The target was a DUF3806 domain-containing protein from Alphaproteobacteria.

Target sequence: MPEPLTLAPEEQEWLDLARGWIKGHFANNPDEAYDTIEGKLAVIRANLAQGWVGPEDTWKLQSLGIAMGDALAQDLMLDWVTVDDEYGRQPALNWPGTSILCFPVTMISQRVEEGERIDIDMMYEQTREQLNEIAFGGDAE

Starting binder sequence: MRKLTYEEFMRISLEIMREIERTDDEEEREELYELLEEVFRENPDIYRFLRERKDGDFDDNILVLVR

All structures and outcomes described here were computed rather than measured.

The first candidate combined M10W, in the binder's first helix, with I62Y, in its C-terminal loop, and the modelled interface deteriorated. M10 had rested against target E11 and W14, whereas tryptophan kept only W14. Tyrosine left isoleucine's partners, target Q130 and L131, for the region around F103 and Q110, and the binder shifted. Neither substitution could be blamed alone, and the starting design remained the running best.

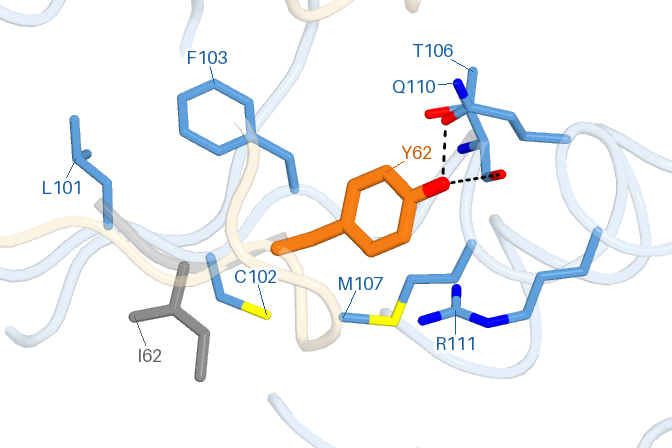
I62Y is shown with the old side chain in gray, the new one in orange and target residues, including F103, M107 and Q110, in blue. Throughout, dashed lines are the polar contacts of just the one model drawn; the text goes by what most predictions agree on, which may be fewer bonds.

With L36G and R41K in the second helix, the modelled interface held steady. Glycine gave up leucine's contact with target W59, while lysine replaced a hydrogen bond to the backbone of target E56 with a salt bridge to that residue. Loss and gain may have offset each other, and neither substitution was kept.

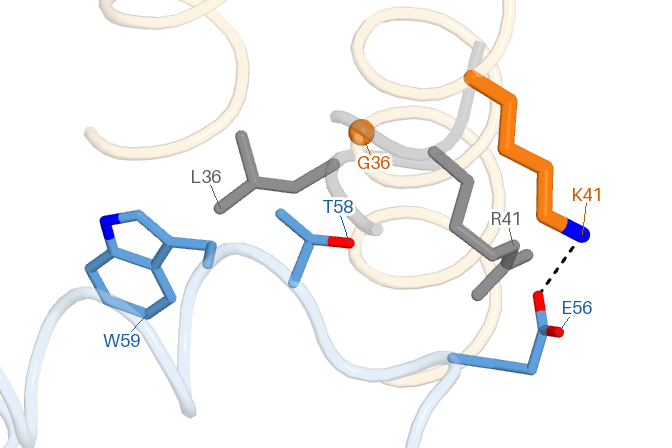
R41K and L36G are shown with target E56, T58 and W59.

Pairing E37P in the second helix with I62L in the loop made the modelled interface deteriorate sharply. Binder E37 had hydrogen-bonded to the backbone of target T58, W59 and K60, but proline only grazed E56. Leucine kept target Q130 and lost L131. Proline cannot make those bonds and can distort a helix, so it was the likelier culprit in this discarded pair, though it was never tested alone.

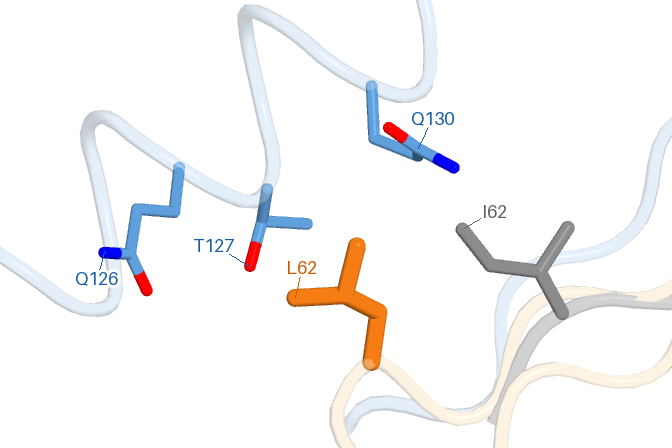
I62L is shown near target Q126, T127 and Q130, with the old binder superimposed on the new pose.

The loop substitution L65T left the modelled interface essentially unchanged. Threonine lost leucine's packing against target L101, but met M1 and retained a backbone hydrogen bond to S99. The exchange appeared even and was not carried forward.

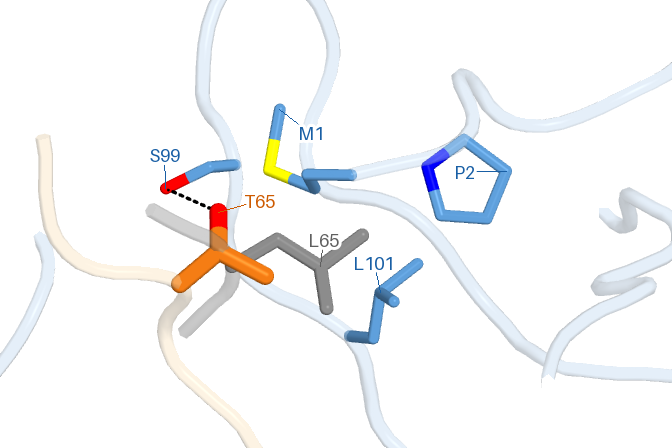
L65T is shown among target M1, P2, S99 and L101.

Nor did L50E, also in the loop, make an appreciable difference to the modelled interface. Leucine had lain against target F103, and glutamate leaned on Y87 instead, suggesting that the original hydrophobic contact was dispensable. The running best kept its leucine.

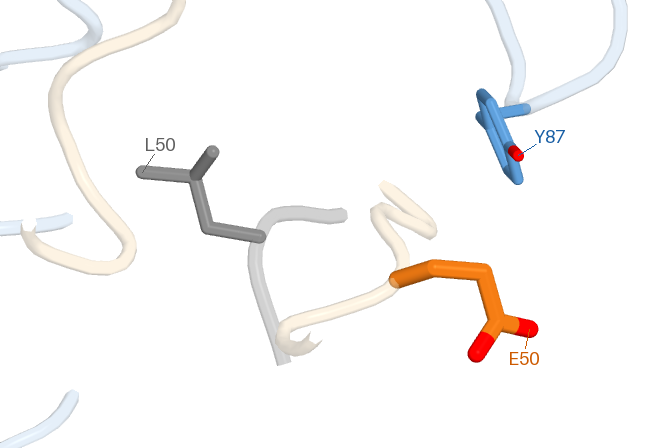
L50E is shown beside target Y87, with the old binder overlaid on the new pose.

A candidate carrying L50V and L63I in the loop matched the running best without displacing it. Both new side chains still touched target F103, and binder I63 preserved the backbone pairing with target L101. These conservative swaps probably presented much the same hydrophobic surface.

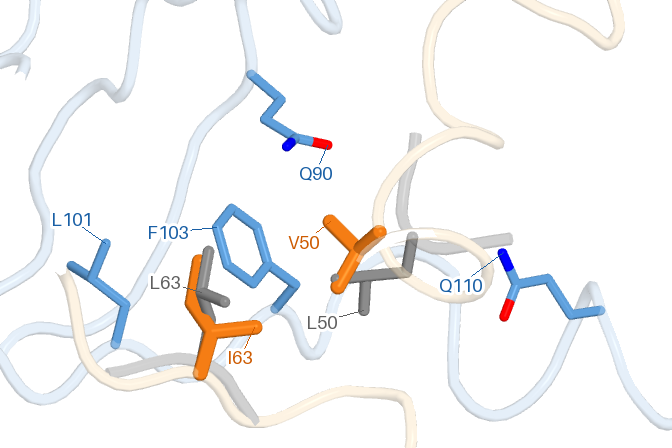
L63I and L50V are shown with target Q90, L101, F103 and Q110.

When L50V was paired with the nearby E52S, the modelled interface again stayed level. Valine maintained the contact with target F103, while the short serine lost glutamate's contact with Y87 at little apparent cost. Neither was retained.

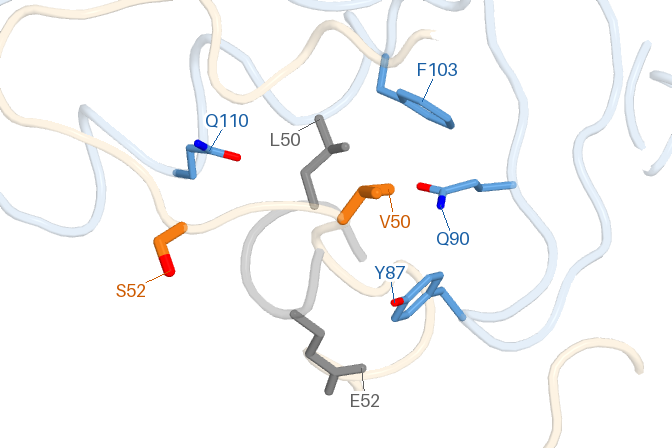
L50V and E52S are shown with target Y87, Q90, F103 and Q110.

P44K, in the second helix, improved the modelled interface. Proline had made no lasting contact with the target, whereas lysine lay against target T58 and formed a salt bridge with E113. Its length and positive charge seemed to suit an acidic partner that proline could not reach. This candidate became the running best.

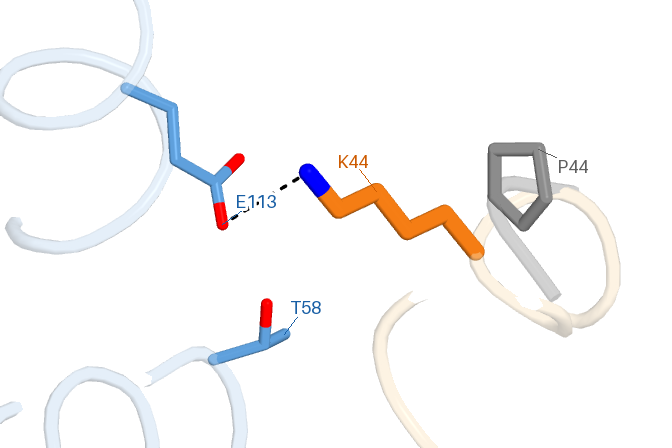
P44K is shown with target T58 and E113.

On that background, the loop substitution Y47L neither improved nor worsened the modelled interface. Tyrosine had hydrogen-bonded to target Q62 and touched Q90 and T106; leucine sat against W14 and Q90. New hydrophobic packing may have made up for the missing hydroxyl, and the substitution was set aside.

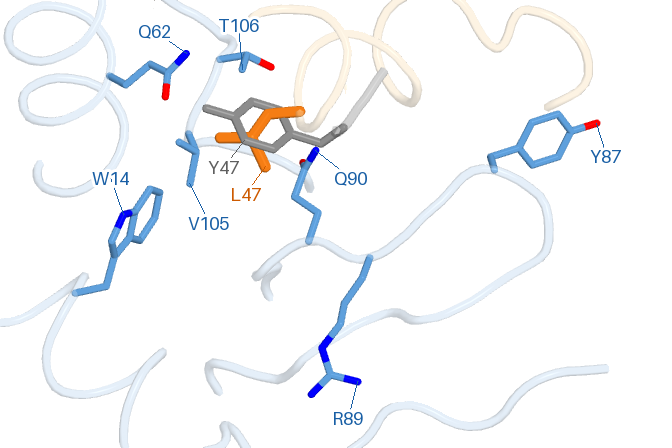
Y47L is shown among target residues including W14, Q62, Q90 and T106.

Little changed in the modelled interface with Y33M in the second helix and R48D in the loop. Methionine kept target W59 and K60 but lost W21. Aspartate gave up arginine's packing and backbone pairing with target Y87 and only brushed T106 and Q110. The contacts did not explain why these losses were tolerated, and the pair was dropped.

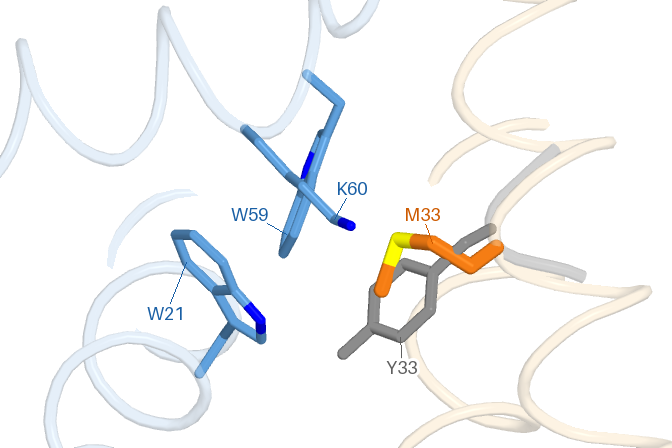
Y33M is shown beside target W21, W59 and K60.

Under F40K in the second helix and F58Y in the loop, the modelled interface deteriorated. Binder F40 had nestled among target W14, T58, W59 and Q62; lysine lost W14, although it hydrogen-bonded to Q62. Either aromatic residue at binder position 58 touched target I134. Placing a charge against target W59 was a plausible cost, but the paired substitutions left that uncertain. The running best stood.

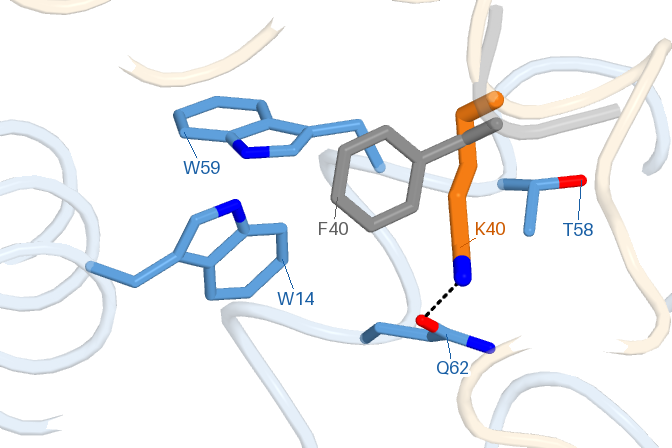
F40K is shown with target W14, T58, W59 and Q62.

E37Q, in the second helix, produced a modelled interface on a par with the running best. Glutamine preserved the hydrogen bonds to the backbone of target T58, W59 and K60 while removing a negative charge near D57. It was not adopted, but it suggested that hydrogen bonding mattered more than charge here.

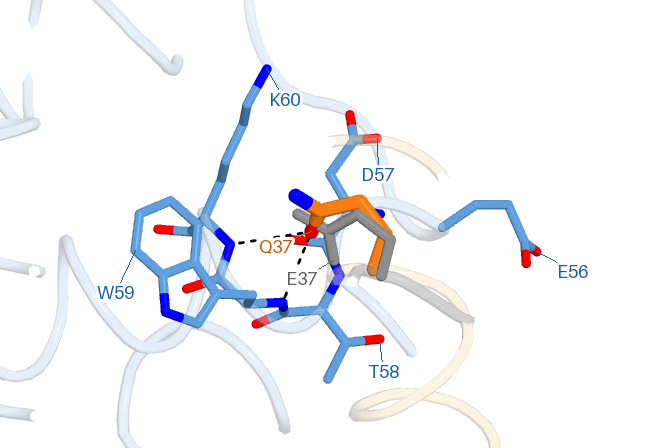
E37Q is shown against the target stretch from E56 to K60.

The next candidate joined F40A in the second helix to G49, made by the loop substitution F49G, and the modelled interface improved. Alanine kept target T58 and W59 while relinquishing W14 and Q62. Glycine lost phenylalanine's contacts with target T106 and Q110, but its backbone hydrogen-bonded to Q90. Elsewhere, binder F9 and S13 engaged target W14, and binder K44 added packing against target E113. Removing the bulky rings may have let the helices and loop settle differently, though neither substitution could take the credit alone. Both joined P44K in the running best.

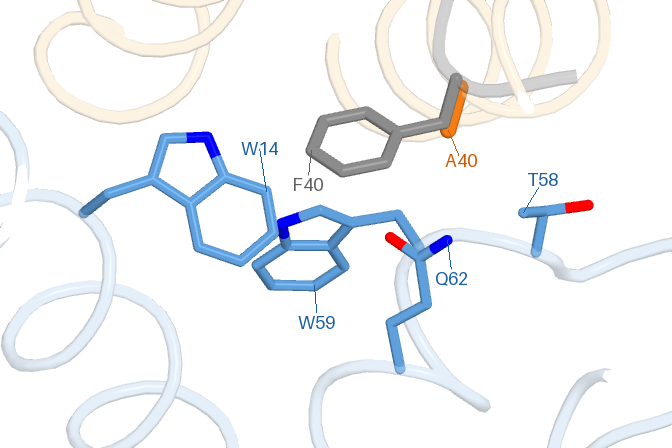
F40A is shown with target W14, T58, W59 and Q62.

V66G, near the binder's C terminus, had no clear effect on the modelled interface. Valine had only skimmed target S99, and glycine was just as loosely associated with M1, so there was probably little to lose. Valine stayed.

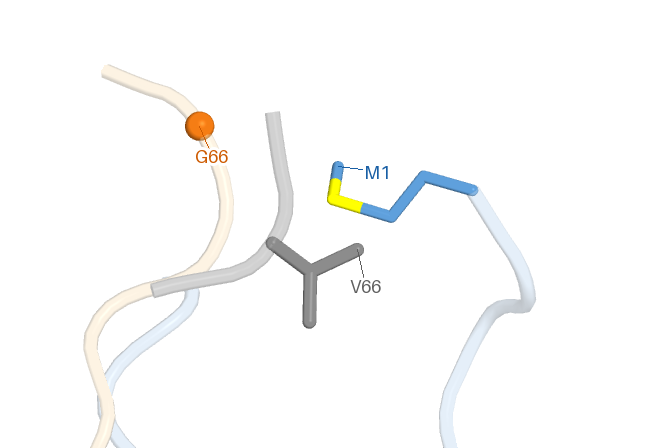
V66G is shown near target M1, with the old binder superimposed on the new pose.

After D60P and L63A in the loop, the modelled interface was much as before. Proline, like aspartate, made only glancing contact with target R111. Binder L63 no longer had a stable partner in the running best, and alanine restored the backbone pairing with target L101 without evident benefit. Neither substitution was kept.

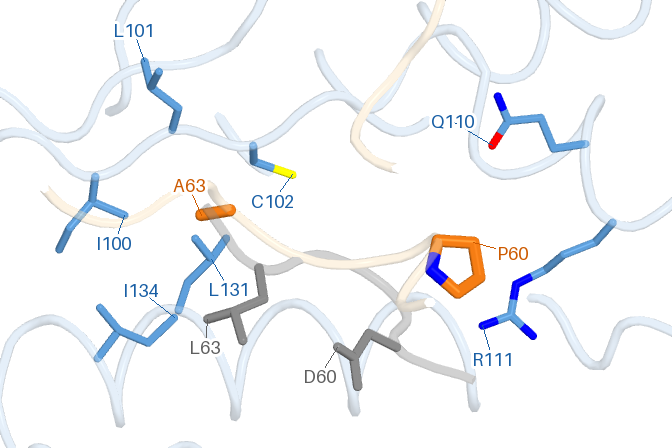
L63A and D60P are shown with target residues including L101, C102 and R111.

Trimming the loop side chain with L50A also left the modelled interface level. Even alanine still reached target F103, in keeping with the tolerance this position had shown for valine and glutamate. The running best was unchanged.

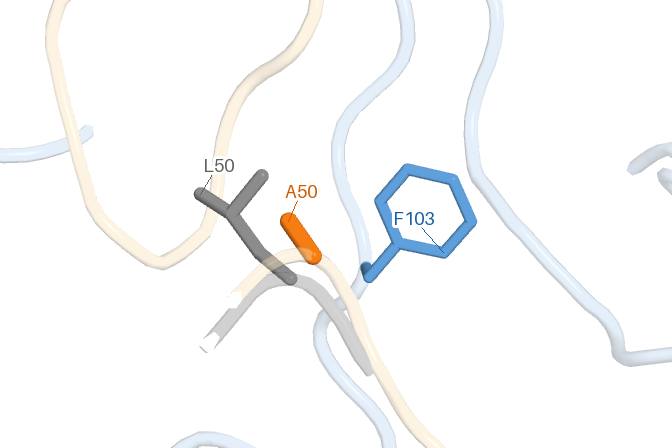
L50A is shown beside target F103.

The loop pair F58L and V64I gave a comparable modelled interface. Binder F58 had by now lost steady contact, whereas leucine made a backbone hydrogen bond to target R111. Isoleucine rested on target I134, where valine had only grazed I100. These additions apparently counted for little and were not retained.

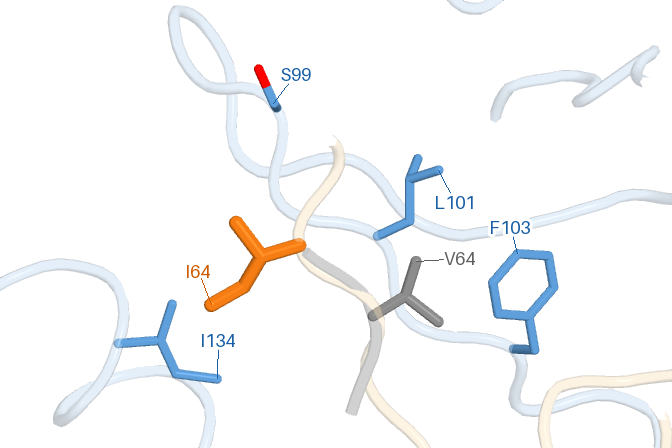
V64I is shown with target S99, L101, F103 and I134.

The best design overall carried F40A, P44K and F49G. Its modelled interface was greatly improved over the start and was predicted with confidence.

Final binder sequence: MRKLTYEEFMRISLEIMREIERTDDEEEREELYELLEEVARENKDIYRGLRERKDGDFDDNILVLVR

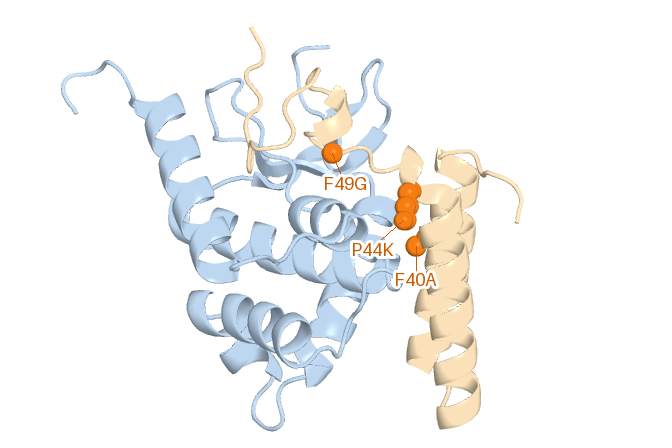
The final complex is shown with the target in pale blue, the binder in pale orange and the side chains changed by F40A, P44K and F49G as orange spheres.

The predictions favored a binder whose helices covered target W14 and W59 with hydrophobic side chains, supplied by binder F9, M10, L14, M17, Y33 and L36. Around them, basic binder residues met target acids: R18 with E13, R41 with E56, R51 with E114 and E116, and R53 with D85. The clearest single gain was lysine at binder position 44, reaching target E113. Binder position 37 suited glutamate or glutamine, able to hydrogen-bond to the target backbone from T58 to K60, and small residues were favored together at binder positions 40 and 49. Binder position 50 and much of the loop's far end tolerated change without rewarding it. The predictions argued against proline at binder position 37, lysine at 40, tryptophan at 10 and replacement of I62, with the caution that each was tested only alongside another substitution.